Designing a minibinder against a Lactococcus nuclear transport factor 2 family protein

The target was a nuclear transport factor 2 family protein from Lactococcus, or possibly one domain of it.

Target sequence: MKLPKHIEQLLAAQANFDSKAYAANFAETAVVTDEGETYRGPAEIETWNRMTNANYHTVYKPVNFDEEKNVLTVEVSGTFPGSPIVLHQHYIFDAAGKIIKWEVL

Starting binder, a helical chain of 64 residues: MTELEERFRRGLIRKYIRYGYRGQPGKSDEELIPQLVEYLARRFPDLTDEELREIVEEVIERLR

Folding the sequences together gives this model.
Amino acid sequence: MKLPKHIEQLLAAQANFDSKAYAANFAETAVVTDEGETYRGPAEIETWNRMTNANYHTVYKPVNFDEEKNVLTVEVSGTFPGSPIVLHQHYIFDAAGKIIKWEVL
Amino acid sequence: MTELEERFRRGLIRKYIRYGYRGQPGKSDEELIPQLVEYLARRFPDLTDEELREIVEEVIERLR
């Protein structure tokens, strides 16, 4: 599976539950939208990831990447009812390849 | 609680509901609603069962 550089690095950081490394893949202007809430910039995104990991212990298994839509299909397991589930994560990148938008479809 | 933590808490509650609903497609709403309320009550003891049920039902309605 061919993945954009910052998605590869994001998944590697997530596998180690390294929220600082996770957030480093986002541009300074990046926005995460998750469950109707918005987290703006790497500092808020780091905190959001750290709290998510603490509550869910989220493990991502990439299944497919749609290069035309920039949608990563992941199987997500964790400490929540109904685990595992499949999510479709939509990404938008800046010219440098950093993530400027992350959302679950 | 900080404003960021308040945003995260709201999202966390909704995430438990969405993931539980989507992750158990073979279960009916009648089975899922009390299960999700019970799970959330353990994690959010400051919310009443009635408050949690209202939130659970609202989220599930939007997912249908």
């Amino acid at each position: 599976m061919k993945l954009p550089k910052h998605i590869e690095q994001l998944l590697a950081a997530q596998a180690n539950f390294d929220s600082k490394a996770y957030a480093a893949n986002f541009a300074e202007t990046a926005v995460v939208t998750d469950e109707g809430e918005t987290y703006r910039g790497p500092a808020e995104i780091e905190t959001w990831n750290r709290m998510t990991n603490a509550n869910y212990h989220t493990v991502y298994k990439p299944v497919n990447f749609d290069e035309e839509k920039n949608v990563l299909t992941v199987e997500v397991s964790g400490t929540f009812p109904g685990s595992p589930i499949v999510l479709h994560q939509h990404y938008i990148f800046d010219a440098a390849g950093k993530i400027i938008k992350w959302e679950v479809l | 609680m900080t404003e960021l933590e308040e945003r995260f808490r709201r999202g966390l509650i909704r995430k438990y509901i969405r993931y539980g609903y989507r992750g158990q497609p073979g279960k009916s709403d009648e089975e899922l609603i009390p299960q999700l309320v019970e799970y959330l009550a353990r994690r959010f003891p400051d919310l009443t069962d009635e408050e949690l049920r209202e939130i659970v039902e609202e989220v599930i309605e939007r997912l249908r």

The site on the target spanned a helical stretch from Glu44 to Tyr56, a strand and loop segment from Asp34 to Tyr39, and the loop from Thr79 to Gly82 with nearby strand residues such as Ile85 and Leu87. The binder met it mainly through its first helix, with some help from the second.

All structures and binding effects described here were inferred by computation, not observed. Every substitution was made in the binder, and each design was built on and compared with the best one so far, called the incumbent.

1. The modeled complex suggested that p.Arg10Tyr greatly loosened binding relative to the starting design. Arg10, in the first helix, had lain against target Glu37 and formed a salt bridge with it, whereas tyrosine found no lasting partner. Binder Arg7 picked up a bridge to Glu37, but this acidic spot apparently still needed a positive charge from position 10. The starting design remained the incumbent.

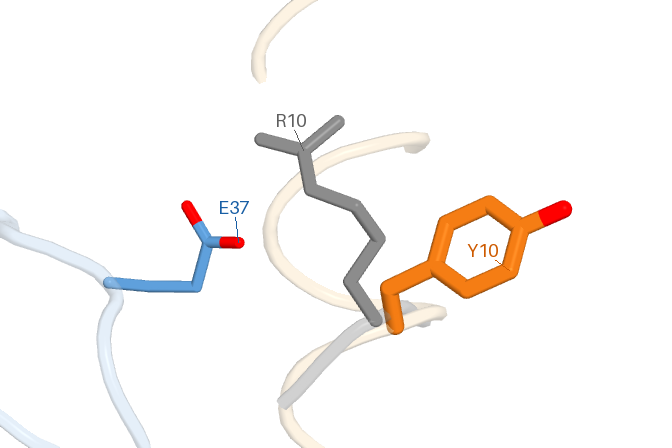
The p.Arg10Tyr substitution beside target Glu37, with the old side chain in gray, the new one in orange and target residues in blue. Only one of the repeated predictions is pictured each time, with dashes for its possible hydrogen bonds; the text goes by what most predictions agree on, which may be fewer bonds.

2. Given p.Tyr39Phe, the binder was expected to bind the target better. Binder Tyr39, in the second helix, had rested on target Pro81 and hydrogen-bonded to the backbone of target Thr79. Phenylalanine kept the proline contact without the hydrogen bond. A hydroxyl must shed water to enter an interface, and this one may not have repaid that cost. The design became the incumbent.

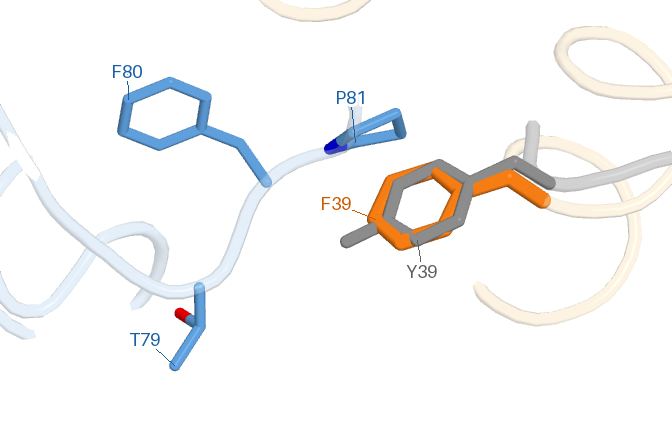
The p.Tyr39Phe substitution with target Thr79, Phe80 and Pro81.

3. The substitution p.Leu36Asn was predicted to be unfavorable for binding. Leu36, also in the second helix, had leaned on target Pro81, and asparagine made no stable contact. Packing shifted along the first helix as well. A short, polar amide was probably a poor partner for the nonpolar proline ring, and leucine was retained.

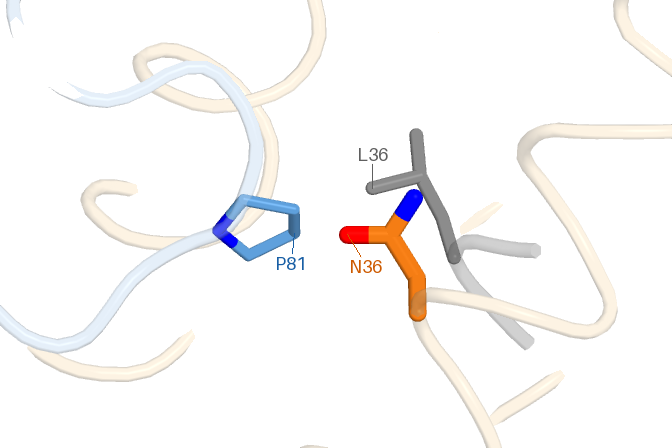
The p.Leu36Asn substitution near target Pro81.

4. Modeling suggested that p.Phe8Leu tightened binding compared with the incumbent. Phe8, in the first helix, had touched target Trp48, Met51 and Thr52. Leucine stayed on Trp48 and reached target Tyr39, while binder Leu12 gained contact with Met51. The smaller hydrophobic side chain may have let the helix settle more comfortably against the target. Leu8 was carried forward.

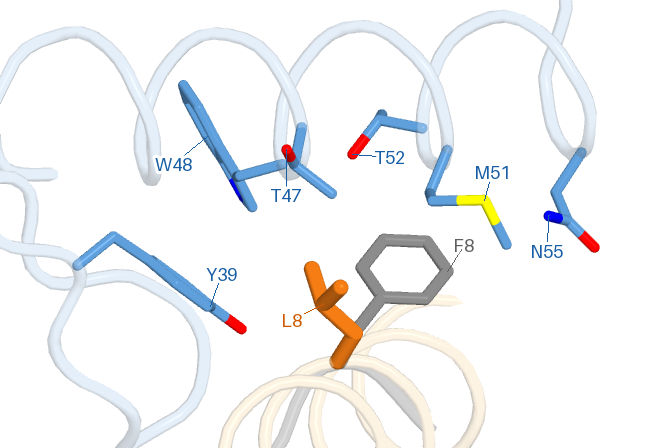
The p.Phe8Leu substitution among target Tyr39, Trp48, Met51 and Thr52.

5. With p.Gln35Glu, the binder was expected to bind about as well as before. Glutamine and glutamate alike only grazed target Pro81 from the second helix, so the added charge presumably had little to act on. The incumbent kept Gln35.

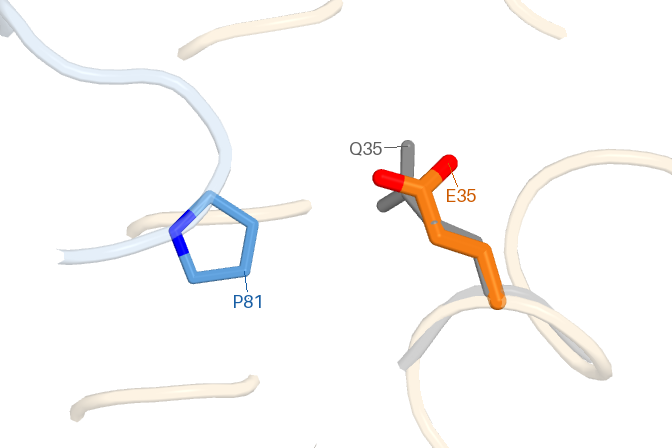
The p.Gln35Glu substitution near target Pro81.

6. The substitution p.Lys15Arg was predicted to be strongly unfavorable. Lys15, in the first helix, had formed a salt bridge with target Asp34 and lain against target Glu35 and Tyr56. Arginine preserved the bridge and the Glu35 contact but left Tyr56, and binder Leu12 lost target Met51. The broad guanidinium group may have fitted poorly here, showing that matching the charge was not enough. Lysine stayed.

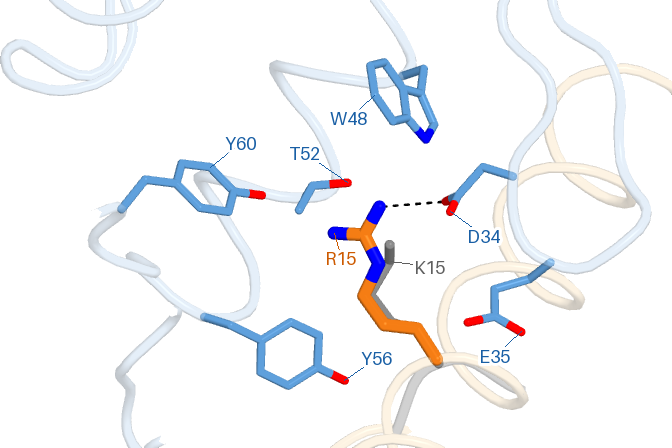
The p.Lys15Arg substitution with surrounding target residues, including Asp34, Glu35 and Tyr56.

7. The modeled complex indicated that p.Leu4Pro weakened binding sharply. Leu4, near the start of the first helix, had nestled against target Tyr39, Glu44 and Thr47, and proline held none of them. Binder Arg7 also lost a backbone hydrogen bond with target Tyr39, and binder Arg10 its packing on target Glu37. Proline has little reach and no amide hydrogen, so it may have both vacated the patch and disturbed the helix. It was discarded.

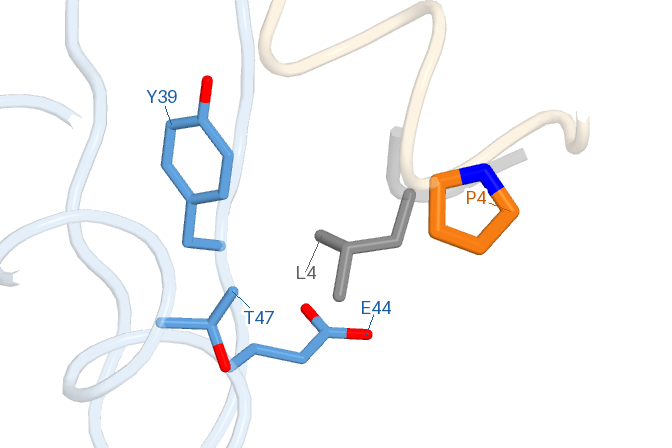
The p.Leu4Pro substitution with target Tyr39, Glu44 and Thr47.

8. Given p.Tyr16Arg, the binder was likely to bind worse, according to the prediction. Tyr16, in the first helix, had contacted target Asn55, Tyr56 and Phe80, with a hydrogen bond to the Asn55 backbone. Arginine gave up Asn55 and reached target Pro81, while binder Gly20 and Leu36 lost their hold on that proline. A long, charged side chain seemed ill suited to this largely nonpolar corner, and the incumbent stood.

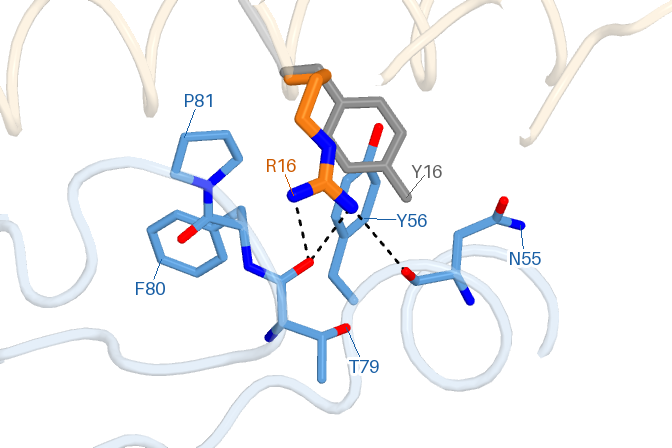
The p.Tyr16Arg substitution among target Asn55, Tyr56, Phe80 and Pro81.

9. Together, p.Leu12Gln, p.Phe44Tyr and p.Glu54Ala were predicted to be favorable. Leu12, in the first helix, had rested on target Met51, Asn55 and Tyr56. Glutamine kept Met51 and a backbone hydrogen bond with Tyr56, and added hydrogen bonds to target Thr52 and Asn55, although binder Tyr16 and Gly20 lost theirs. Binder Tyr44, in a loop, only brushed Asn55, and position 54, in the third helix, stayed clear of the target. The new polar pairing was a plausible explanation, but no single substitution could be credited. All three entered the incumbent.

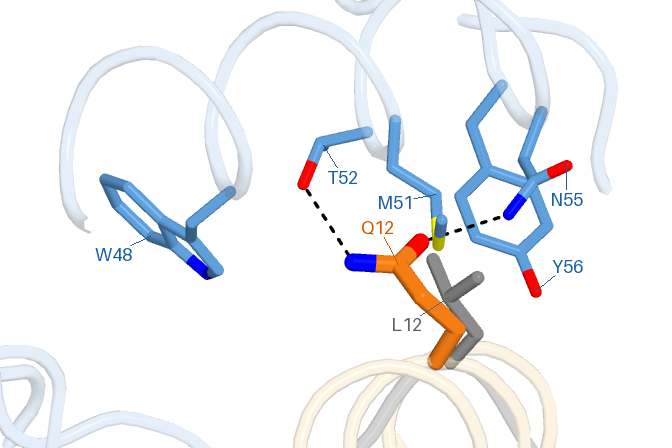
The p.Leu12Gln substitution with target Met51, Thr52, Asn55 and Tyr56.

10. Modeling suggested that p.Leu4Ile left binding essentially unchanged. Leucine had by then been touching target Tyr39 and Glu44, and isoleucine touched only Glu44. Set beside the proline result, this implied that an aliphatic side chain compatible with the helix mattered more than its exact shape. Leu4 was kept.

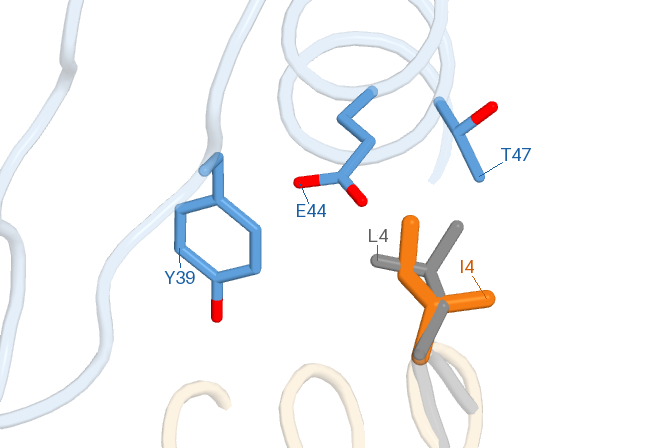
The p.Leu4Ile substitution with target Tyr39, Glu44 and Thr47.

11. With p.Arg43Leu, the binder was expected to bind less well. Arg43, in the second helix, had hydrogen-bonded to both the side chain and the backbone of target Asn55. Leucine, shorter and without side-chain donors, made no lasting contact, which probably accounted for the loss. Arginine was retained.

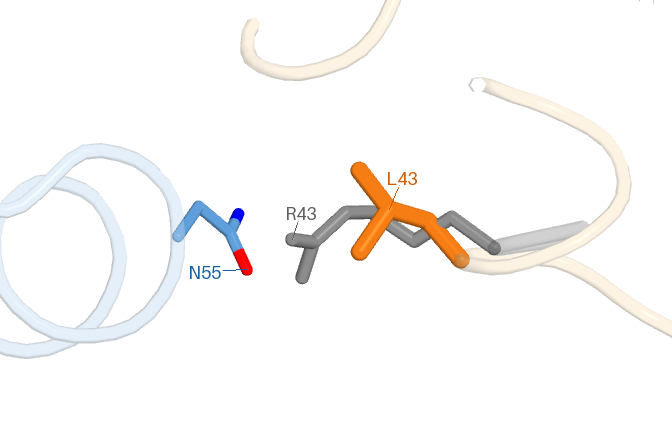
The p.Arg43Leu substitution near target Asn55.

12. The substitution p.Tyr16Lys was predicted to be unfavorable. In the incumbent, Tyr16 had spread across target Tyr56, Phe80 and Pro81. Lysine lay against Tyr56 and hydrogen-bonded to it but abandoned the other two, and binder Gln24 also left Pro81. As with arginine, polar bonding apparently did not offset placing a long cation among these rings. The incumbent was unchanged.

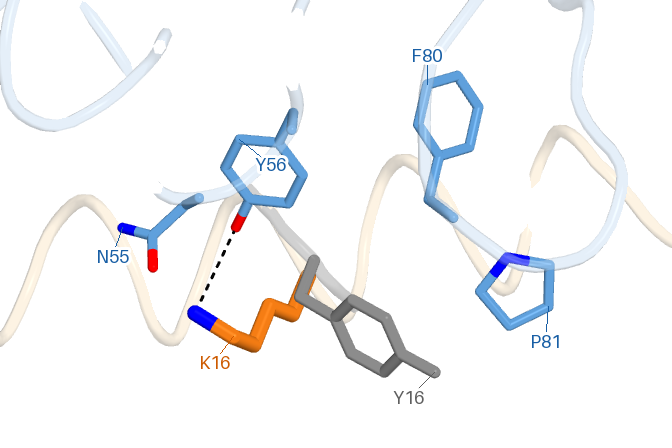
The p.Tyr16Lys substitution with target Tyr56, Phe80 and Pro81.

13. The modeled complex suggested that p.Tyr16Ala tightened binding. Of the tyrosine's partners, alanine kept only target Tyr56, and binder Arg43 lost a hydrogen bond to target Asn55. However, binder Leu36 regained target Pro81, binder Phe39 reached Tyr56, and binder Gln24 moved from Pro81 to target Gly82. Removing bulk seemed to let the second helix close in, which neither arginine nor lysine had achieved. Ala16 was carried forward.

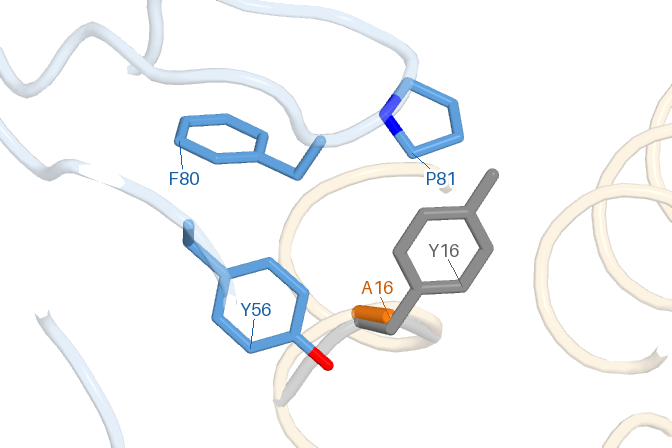
The p.Tyr16Ala substitution with target Tyr56, Phe80 and Pro81.

14. Given p.Arg7Tyr, p.Gln12Lys and p.Gly20Leu together, the binder was expected to bind far worse. In the incumbent's first helix, Arg7 had formed a salt bridge with target Glu44 and hydrogen bonds along target Thr38 and Tyr39. Gln12 had bonded to target Thr52 and Asn55, and Gly20 had sat just within reach of target Pro81. The variant could not be placed reliably on the target, so its contacts were unknown. Lost charge pairing, disrupted hydrogen bonds or crowding could each have contributed, and none of the three was adopted.

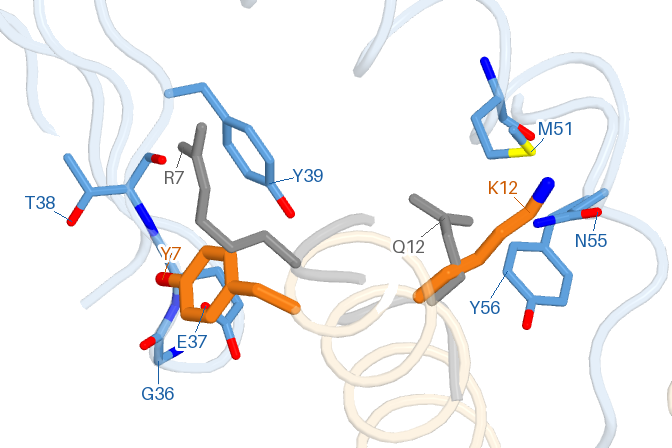
The p.Gln12Lys and p.Arg7Tyr substitutions, overlaid on the incumbent's pose, with target residues including Glu37, Thr38, Tyr39, Asn55 and Tyr56.

15. The substitution p.Arg18Leu was predicted to be roughly neutral. Arg18, in the first helix, had lain against target Glu35 and formed a salt bridge with it. Leucine kept the packing alone, and binder Lys15 lost touch with Glu35. The bridge apparently added little, perhaps because binder Arg14 also supplied positive charge nearby. The incumbent kept Arg18.

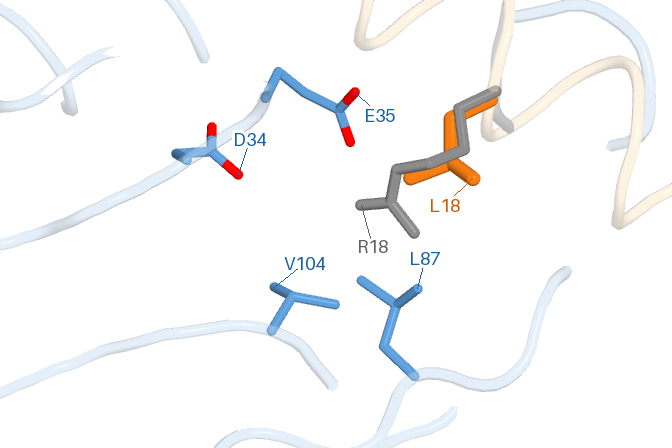
The p.Arg18Leu substitution with target Asp34, Glu35, Leu87 and Val104.

16. Modeling suggested that p.Gln12Glu did not appreciably alter binding. Glutamate reproduced the glutamine's hydrogen bonds to target Thr52 and Asn55, stayed on target Met51 and added packing against target Tyr56. Binder Lys15 also gained a hydrogen bond to Thr52. Either side chain can accept hydrogen bonds at the same reach, which may explain the tolerance. Gln12 remained.

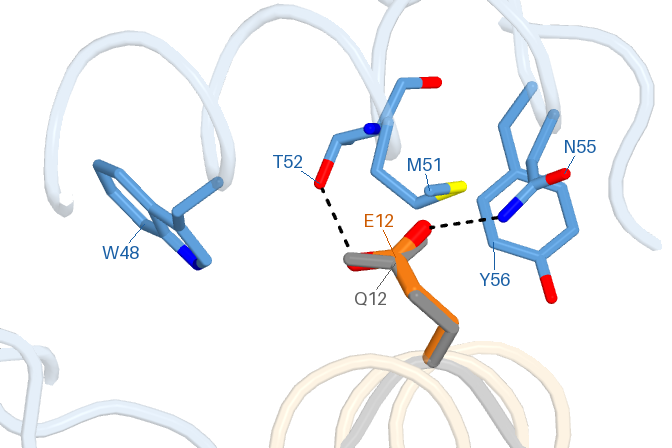
The p.Gln12Glu substitution with target Met51, Thr52, Asn55 and Tyr56.

17. With p.Ala16Trp, the binder was expected to bind worse. Where alanine had touched only target Tyr56, tryptophan also covered target Asn55 and Phe80 and hydrogen-bonded to Tyr56. Yet binder Leu36 lost target Pro81 and binder Phe39 lost Tyr56, the very contacts that had arrived with alanine. The large ring probably held the second helix away, so a richer set of local contacts came at its neighbors' expense. Alanine stayed.

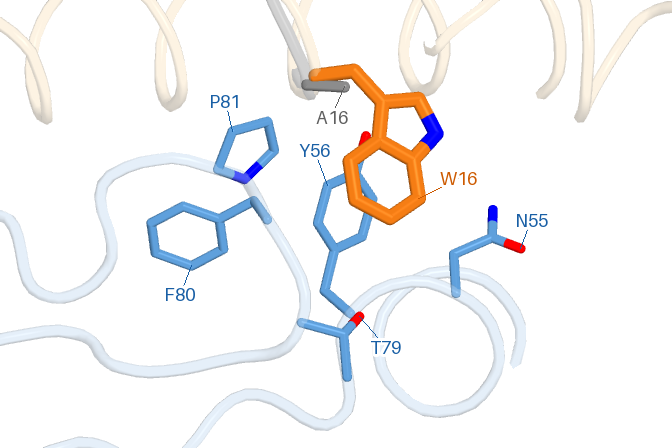
The p.Ala16Trp substitution among target Asn55, Tyr56, Phe80 and Pro81.

18. The substitution p.Lys15Leu was predicted to be about neutral. Leucine gave up the salt bridge to target Asp34 and contact with target Thr52 but still lay against target Glu35 and Tyr56, and binder Gly20 recovered a backbone hydrogen bond with target Pro81. Since arginine had kept the bridge, lost Tyr56 and fared much worse, fit against Tyr56 seemed more important here than charge. Lys15 was retained.

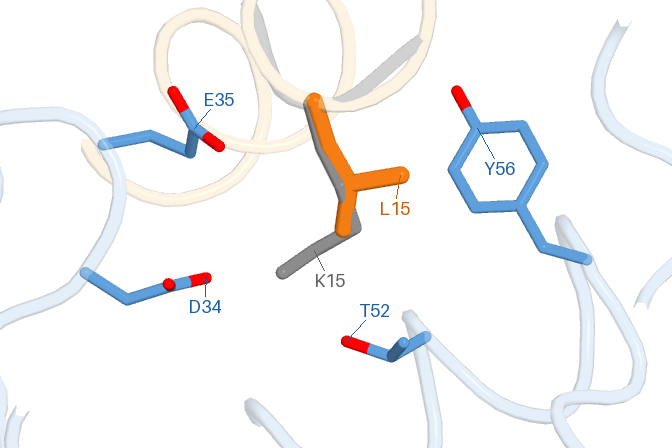
The p.Lys15Leu substitution with target Asp34, Glu35, Thr52 and Tyr56.

The best design overall was design 13, which carried p.Phe8Leu, p.Leu12Gln, p.Tyr16Ala, p.Tyr39Phe, p.Phe44Tyr and p.Glu54Ala. It was predicted to bind far better than the starting design, and its interface was modeled with confidence.

Final binder sequence: MTELEERLRRGQIRKAIRYGYRGQPGKSDEELIPQLVEFLARRYPDLTDEELRAIVEEVIERLR

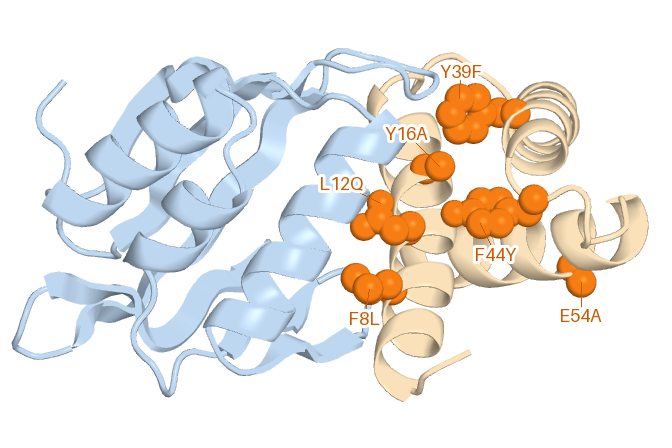
The whole final complex, with the target in pale blue, the binder in pale orange and side chains that differ from the start as orange spheres.

The predictions favored a binder whose first helix matched the target's changing surface. They preferred arginine to tyrosine at binder position 10, opposite target Glu37, and leucine or isoleucine at 4. At 8, leucine beat phenylalanine against target Trp48. Position 12 suited glutamine or glutamate bonding to target Thr52 and Asn55, though glutamine's advantage over leucine was never isolated. Position 15 accepted lysine or leucine against target Tyr56, and the charge at 18 appeared dispensable. Binder Arg7, Arg14 and Tyr19, the last resting on target Phe80, Ile85 and Leu87, also carried the modeled interface but were never varied alone.

Around target Tyr56 and Pro81, the predictions favored a small residue at binder position 16, apparently leaving room for nonpolar Leu36 and Phe39, with binder Arg43 retained near target Asn55. They argued against proline at 4, arginine at 15, long or bulky side chains at 16, asparagine at 36, leucine at 43, and the combination of Tyr7, Lys12 and Leu20.